# Side-chain substitutions in a minibinder against a bacterial GYD domain

The target is a bacterial protein of the GYD domain superfamily.

Target sequence: MPHYLMLTKLTERGRKTVRDHPERVEEVNREVERMVQGVKVLQQWFLLGPYDFATIILAPDNWSASFIAMEMGSRGTVETITMPAMRMEDFTTFMRAEDKAAHIREHNPHLALDMPG

Starting binder: SEVVNKAFGGSISPEAIRRGLKFMLRKARAAGDREMARLLEKALREEATPEEAREIFEYFKRLQQ

The predicted pose of the binder on its target:
């Protein structure tokens, strides 16, 4: 299941809510998990800087993740940027596979003609 | 509803679909998109056809871009 990184900036209303009711942060995580079947909040970190939270989410596809972001933003307490994410070990594994495939093509140029496009 | 949920891939809870439809209706009204607002009102009344539900999903996609 794909991973997503959500960077959250609290609005003025959101900062007041978290100050007065810090438990709302975890309640919202459970609401997010109920919005879409199979969604999980894996990790969440408080940040210092232009964003306030970083959240790692499993979601089935880009449109489901986009729907979550839209619904959260509609509440007026947060603004979010959401991006597809990949664990570094998965990325490294992918890059090693691509290097092996490129090496095979360089030493077997006739195989490159079998690939579409 | 089931019709709208299916257009969105079938994974979104009924409560979340309803909240999303209400938000999209606010956006459509603010933009003066009267035809989309009528479709979203139909969907909230559980009266949207599968084709209308697909139009709503296309509108959702445009809002994300």
């Amino acid at each position: 299941m794909p991973h997503y990184l959500m960077l959250t900036k609290l609005t003025e209303r959101g900062r007041k809510t978290v100050r007065d009711h810090p438990e709302r942060v975890e309640e919202v995580n459970r609401e997010v998990e109920r919005m879409v079947q199979g969604v999980k909040v894996l990790q969440q970190w408080f940040l210092l800087g232009p964003y306030d939270f970083a959240t790692i989410i499993l979601a089935p596809d880009n449109w489901s993740a986009s729907f979550i972001a839209m619904e959260m933003g509609s509440r007026g307490t947060v603004e979010t940027i959401t991006m597809p994410a990949m664990r570094m070990e998965d990325f490294t594994t992918f890059m090693r596979a691509e290097d092996k495939a490129a090496h095979i093509r360089e030493h077997n140029p006739h195989l490159a003609l079998d690939m579409p496009g | 509803s089931e019709v709208v949920n299916k257009a969105f891939g079938g994974s979104i809870s009924p409560e979340a679909i309803r909240r999303g439809l209400k938000f999209m209706l606010r956006k459509a009204r603010a933009a003066g998109d009267r035809e989309m607002a009528r479709l979203l009102e139909k969907a909230l009344r559980e009266e949207a056809t599968p084709e209308e539900a697909r139009e709503i999903f296309e509108y959702f996609k445009r809002l994300q871009q």

All structures and binding effects here are computed, so they are plausible estimates rather than measurements.

## Charged and aromatic contacts, and the loop beside them

Under the substitution of binder Arg19 to Tyr, predicted affinity falls below that of the parent, meaning the best design so far, here the starting binder. Arg19, in helix 2, forms a salt bridge with target Glu71, although it also lies near the like charge of target Arg75. Neutral tyrosine removes both attraction and repulsion, and the variant has no reliable binding mode, suggesting that the attraction matters more.

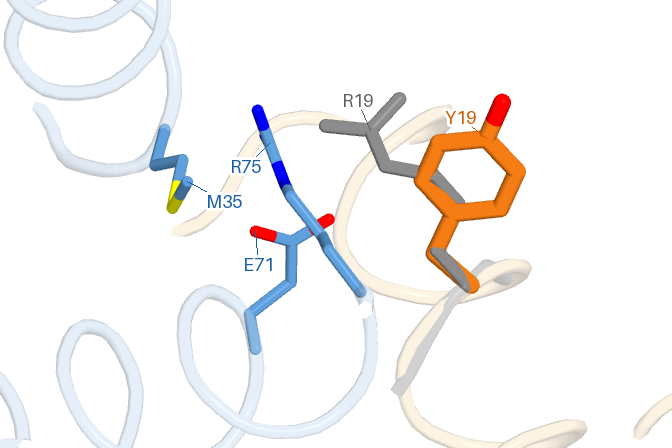
Arg19 to Tyr, overlaid on the parent's pose, with the old side chain gray, the new one orange, and target Met35, Glu71 and Arg75 blue. Only one of the repeated predictions is pictured each time, with dashes for its possible hydrogen bonds; the description keeps to bonds found in a majority of the models.

Changing Lys61 to Met in binder helix 4 is predicted to reduce affinity compared with the parent. Lys61 rests against target Trp63. Methionine is similarly long and flexible, yet the variant cannot be placed with confidence. Lysine's charge may matter, perhaps through attraction to the aromatic ring.

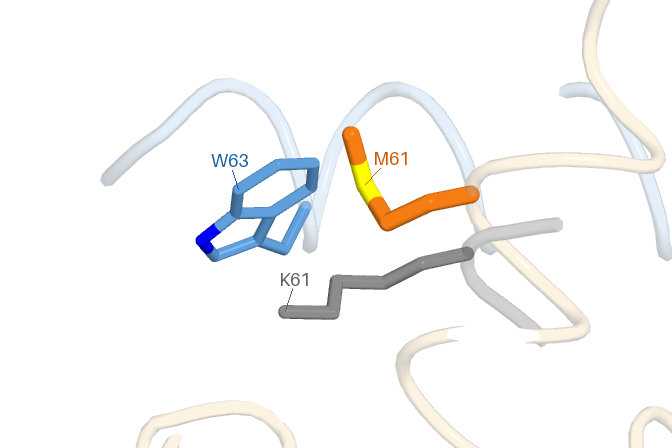
Binder Lys61 to Met beside target Trp63.

Computed against the parent, Ser13 to Ala in the binder's loop is about neutral for binding, and the parent stays. Both residues make a backbone-to-backbone hydrogen bond with target Met35. That bond uses no side-chain atoms, which probably explains why the hydroxyl is dispensable.

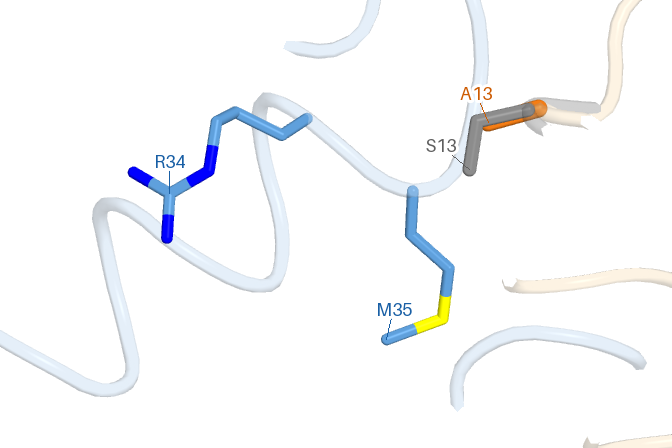
Binder Ser13 to Ala with target Arg34 and Met35.

The variant with binder Phe60 to Leu appears to have lower affinity than the parent in the prediction. From helix 4, Phe60 lies across target Trp63, Ser66, Phe67 and Met70, a largely nonpolar helical surface. Leucine is hydrophobic but lacks the broad, flat ring, so it probably covers this patch less well. Its own contacts are uncertain.

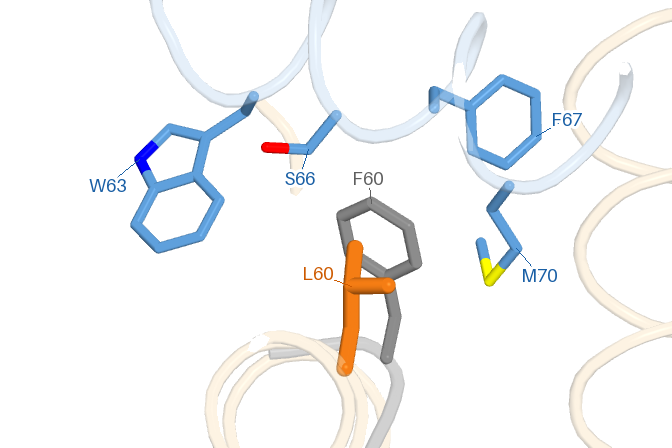
Binder Phe60 to Leu with target Trp63, Ser66, Phe67 and Met70.

With binder Phe60 changed to Val, expected affinity goes down, and no dependable complex emerges. Valine is shorter than leucine and less favorable in a helix. Together, these variants suggest that the patch needs size and shape as well as hydrophobicity.

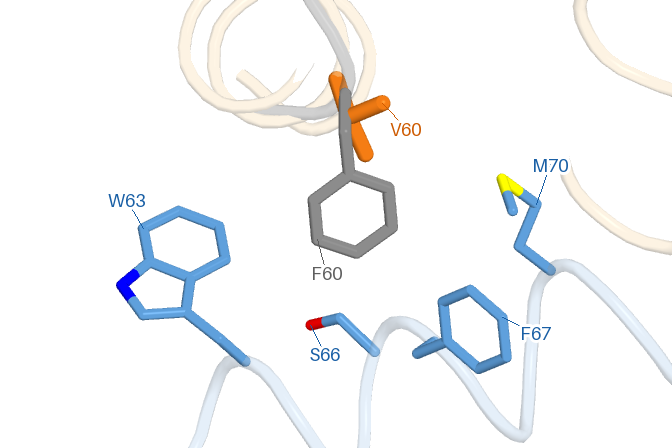
Binder Phe60 to Val, overlaid on the parent's pose, with target Trp63, Ser66, Phe67 and Met70.

Ile12 to Met, in the binder's loop, is predicted to weaken binding relative to the parent. Ile12 sits against target Phe67, whereas the variant's placement is unresolved. Branched isoleucine has fewer conformations than methionine and may hold the loop more firmly against the ring.

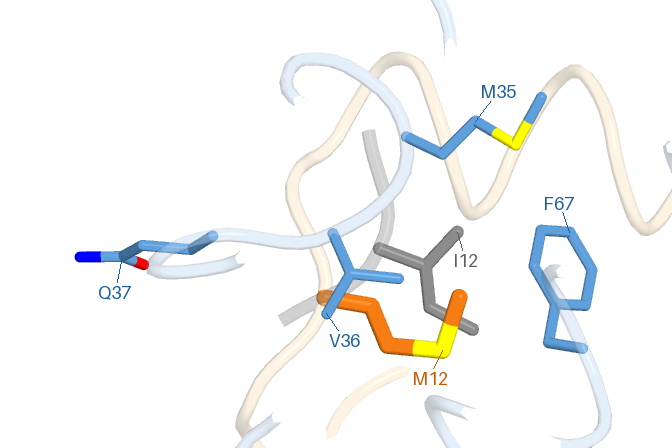
Binder Ile12 to Met with target Met35, Val36, Gln37 and Phe67.

Computed together, the binder substitutions Ala16 to Leu and Gln64 to Tyr are unfavorable for binding. In the parent, Ala16 in helix 2 touches target Met35, and Gln64 in helix 4 meets target Trp63 and Ser66. Both replacements add bulk and could crowd the interface, but without a trustworthy structure or separate variants, neither can be blamed.

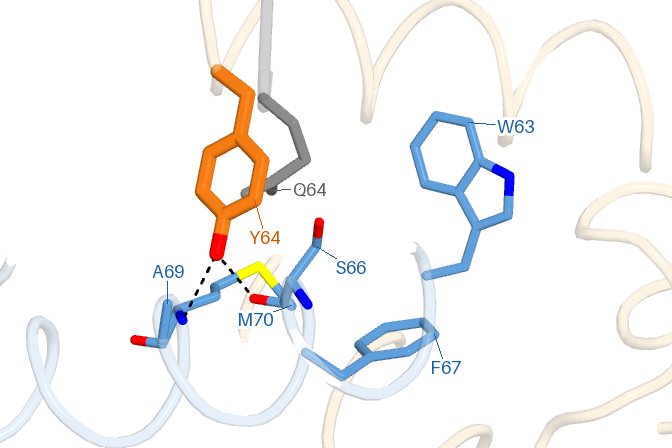
Binder Gln64 to Tyr with target Trp63, Ser66, Phe67, Ala69 and Met70.

## The loop facing target Gln37 and the flanking helices

The Ser11 to Arg variant has far higher modelled affinity than the parent and becomes the new parent. In the binder's loop, Ser11 makes a backbone hydrogen bond with the backbone of target Gln37. Arginine keeps that bond and also lays its long side chain against target Gln37 and Pro60. The gain plausibly comes from covering surface beyond serine's reach.

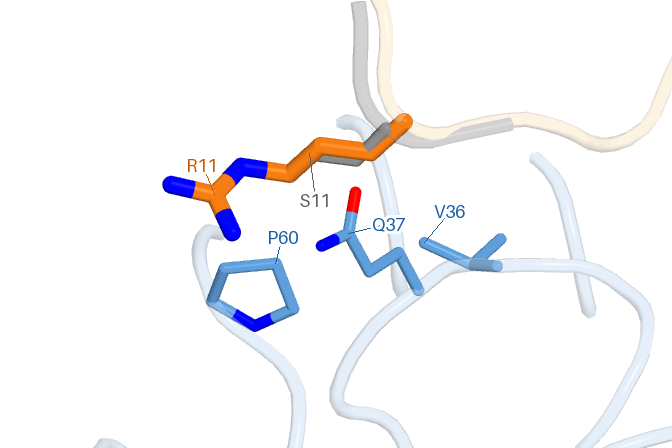
Binder Ser11 to Arg with target Val36, Gln37 and Pro60.

Under the paired binder substitutions Ala16 to Phe and Gln64 to Arg, predicted affinity drops. In this parent, Ala16 contacts target Met35 and Phe67. Phenylalanine keeps Met35 but trades Phe67 for target Glu31, Arg34 and Glu71, a charged setting that may suit it poorly. Meanwhile, Arg64 only grazes target Trp63 and Ser66, where glutamine sits closely. Either change could account for the loss.

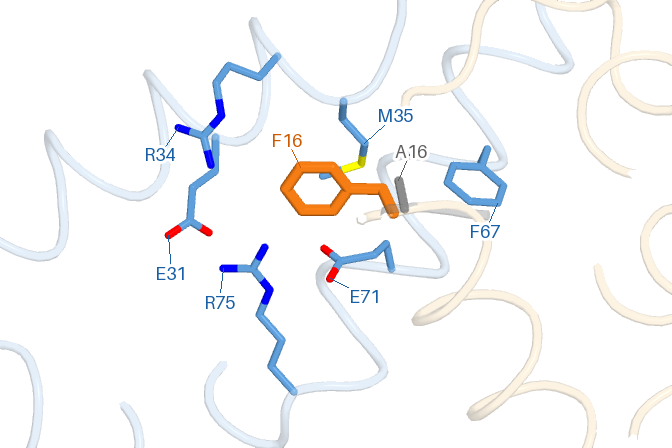
Binder Ala16 to Phe with target Glu31, Arg34, Met35, Phe67, Glu71 and Arg75.

Phe57 to Val, in binder helix 4, is predicted to reduce affinity sharply compared with the parent. Phe57 joins binder Phe60, Lys61 and Gln64 around target Trp63. Valine is probably too short to take the ring's place, and the variant finds no convincing position on the target.

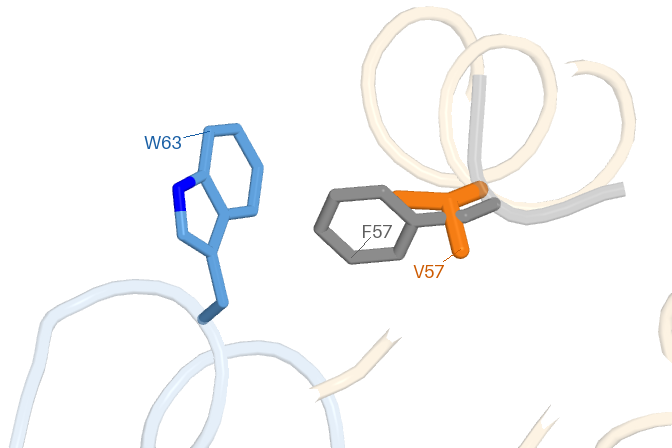
Binder Phe57 to Val beside target Trp63.

The computed outcome of binder Phe57 to Asn is strongly negative for binding, again with no well-defined complex. A small polar amide offers target Trp63 little nonpolar surface. Since valine also fares badly, losing the large ring is a likelier explanation than polarity alone.

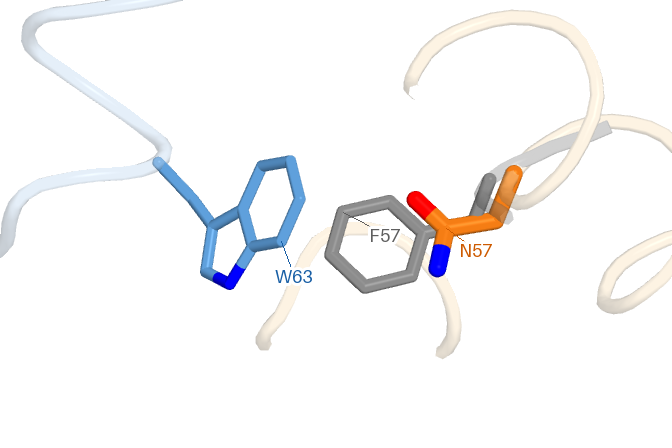
Binder Phe57 to Asn beside target Trp63.

The variant with binder Ser13 to Thr shows far lower predicted affinity than the parent. It keeps the backbone hydrogen bond to target Met35 and even adds packing against that residue, so the contacts do not explain the loss. Given that alanine is tolerated, threonine's branch close to the backbone may strain the loop.

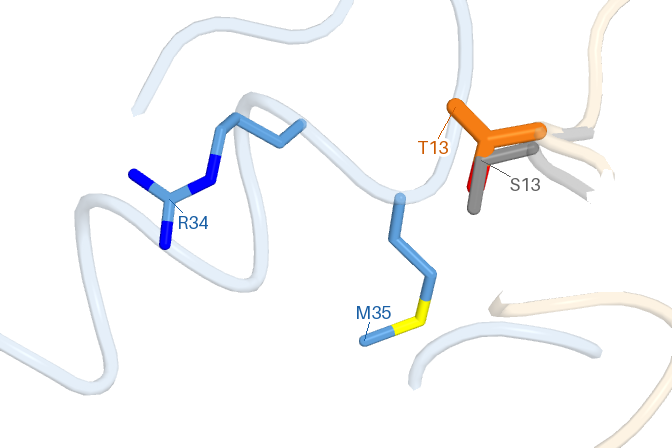
Binder Ser13 to Thr with target Arg34 and Met35.

## Along target Phe67, Met70 and Ser74

With Arg26 changed to Tyr in binder helix 2, expected affinity falls steeply. Arg26 only brushes target Ser74, and tyrosine makes no consistent contact with the target. So small a difference in contact does not account for so large an effect.

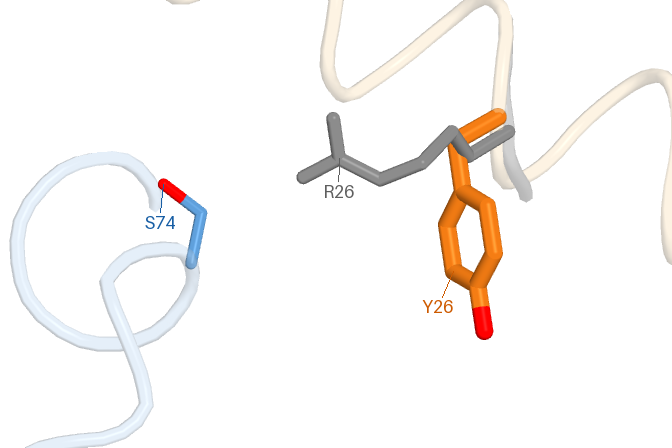
Binder Arg26 to Tyr with target Ser74.

Phe23 to Tyr together with Arg26 to Lys, both in binder helix 2, is predicted to enhance affinity, and both substitutions enter the parent. Tyr23 lies against target Met70 and Ser74 as phenylalanine does, while Lys26 gives up arginine's faint touch on Ser74. A ring bearing a hydroxyl may suit this boundary between nonpolar and polar surface, and lysine retains the positive charge that Tyr26 lacks. The contacts show no clear cause, however, and neither substitution can be credited alone.

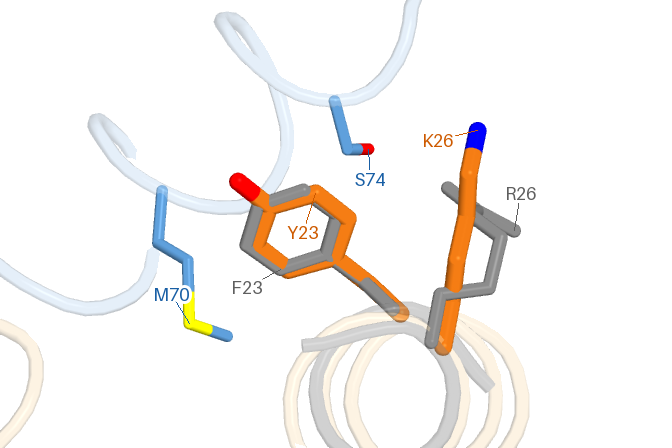
Binder Phe23 to Tyr and Arg26 to Lys with target Met70 and Ser74.

Computed against this parent, Ile17 to Leu in binder helix 2 is favorable for binding and is carried forward. Either residue makes only marginal contact with target Phe67, and neighboring binder Ala16 loses its packing against that ring, so the contacts leave the gain unexplained. Leucine generally favors helices more than isoleucine does and may help the binder hold its shape.

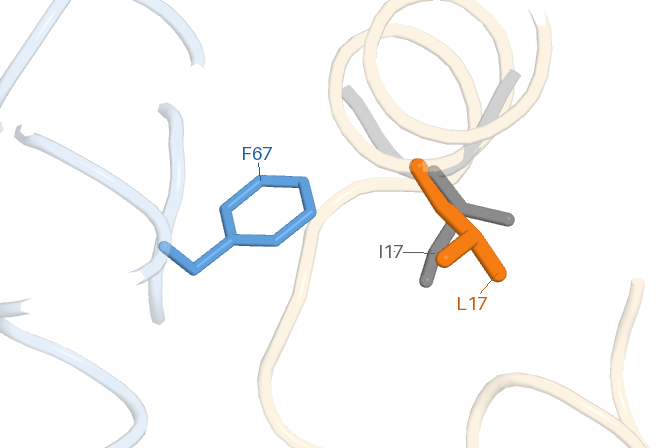
Binder Ile17 to Leu near target Phe67.

The variant combining binder Leu17 to Ile and Gln64 to His has much lower modelled affinity than the parent. Position 17 still only skims target Phe67. His64 keeps glutamine's contact with target Ser66 but exchanges target Trp63 for Met70. Undoing the leucine substitution probably costs something, and leaving Trp63 may add to that, though histidine is not tested alone.

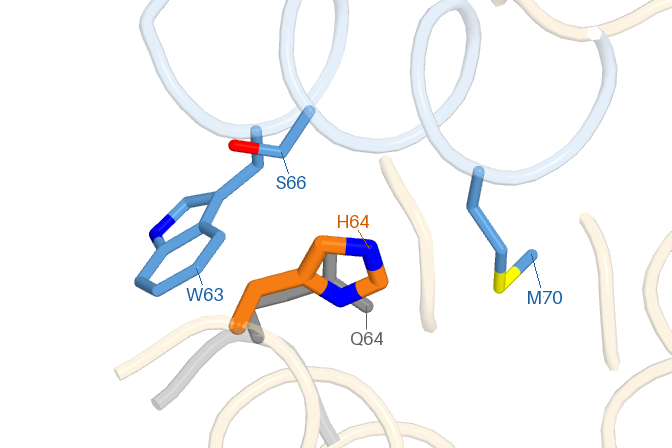
Binder Gln64 to His with target Trp63, Ser66 and Met70.

## Beside target Pro60 and Asp61

Under the substitution of binder Arg11 to Asp, predicted affinity drops greatly. In the current parent, Arg11 forms a salt bridge with target Asp61, besides its backbone bond to target Gln37 and its packing against Gln37 and Pro60. Aspartate retains only the backbone bond. It seems too short for the packing, and its negative charge may be unwelcome near Asp61.

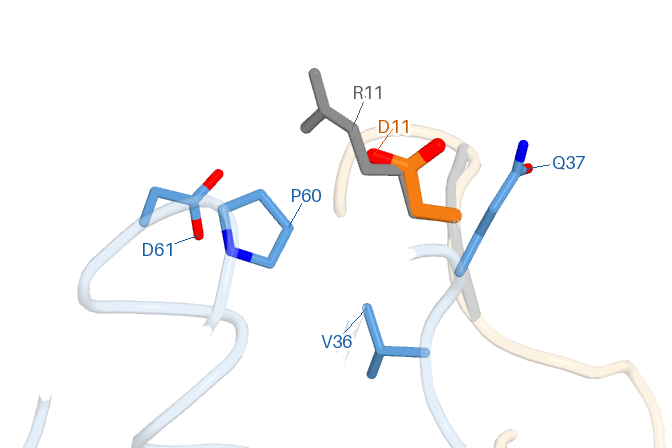
Binder Arg11 to Asp with target Val36, Gln37, Pro60 and Asp61.

Binder Arg11 to Met is predicted to lower affinity relative to the parent. Methionine preserves the backbone bond and the packing against target Gln37 and Pro60, but cannot form the salt bridge. Its milder loss compared with aspartate suggests that length and charge both contribute.

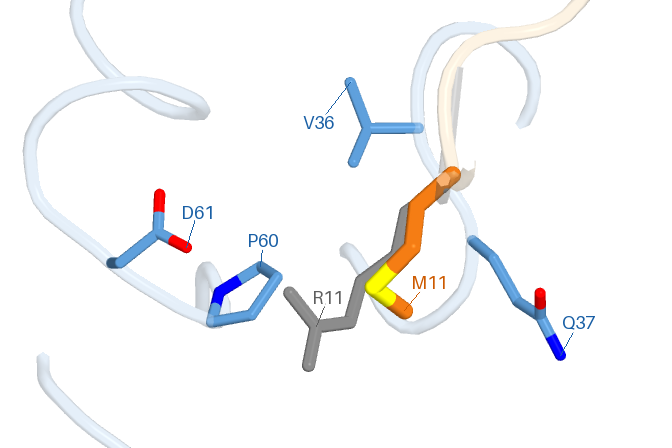
Binder Arg11 to Met with target Val36, Gln37, Pro60 and Asp61.

The computed effect of binder Arg11 to His is negative for binding, so arginine stays. Histidine holds the backbone bond and touches target Pro60, but loses the packing against target Gln37 and the bridge to Asp61. Shorter and mostly uncharged at neutral pH, it apparently does only part of arginine's job.

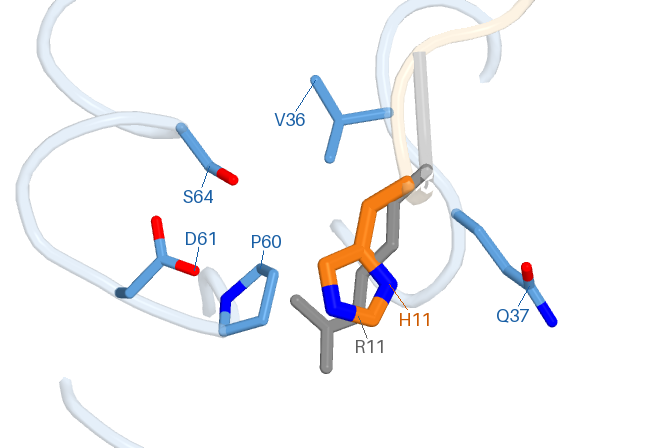
Binder Arg11 to His with target Val36, Gln37, Pro60, Asp61 and Ser64.

## The interface as a whole

The best design overall carries Ser11 to Arg, Ile17 to Leu, Phe23 to Tyr and Arg26 to Lys. It is predicted to bind far better than the starting binder, and its interface is modelled with confidence.

Final binder: SEVVNKAFGGRISPEALRRGLKYMLKKARAAGDREMARLLEKALREEATPEEAREIFEYFKRLQQ

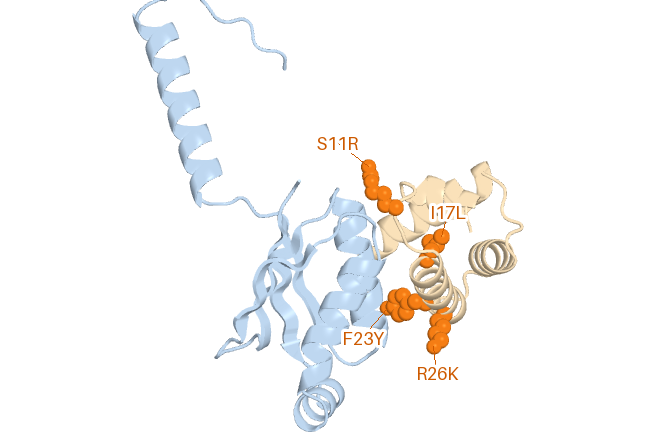
The final complex, with the target pale blue, the binder pale orange, and side chains that differ from the start as orange spheres.

The predictions favor a binder that covers the target's helical face with large nonpolar side chains. Binder Phe57 meets target Trp63, and Phe60 spans Trp63, Ser66, Phe67 and Met70; every smaller replacement tried at these positions is disfavored. Around them, binder Phe8 and Ile12 cover target Phe67, while Tyr23 and Met24 cover target Met70. Lysine is preferred over methionine at binder position 61. Ala16 and Gln64 are worth keeping, though the evidence comes only from paired substitutions.

In the binder's loop, the predictions favor backbone hydrogen bonds from positions 11 and 13 to target Gln37 and Met35, respectively. Position 11 does best with a long, positive side chain that reaches target Pro60 and Asp61, and position 13 with a small, unbranched one. In helix 2, they favor Arg19 opposite target Glu71, leucine at 17, and a positive residue rather than tyrosine at 26. The single changes they penalize most are shrinking Phe57 and placing aspartate at 11, threonine at 13 or tyrosine at 26.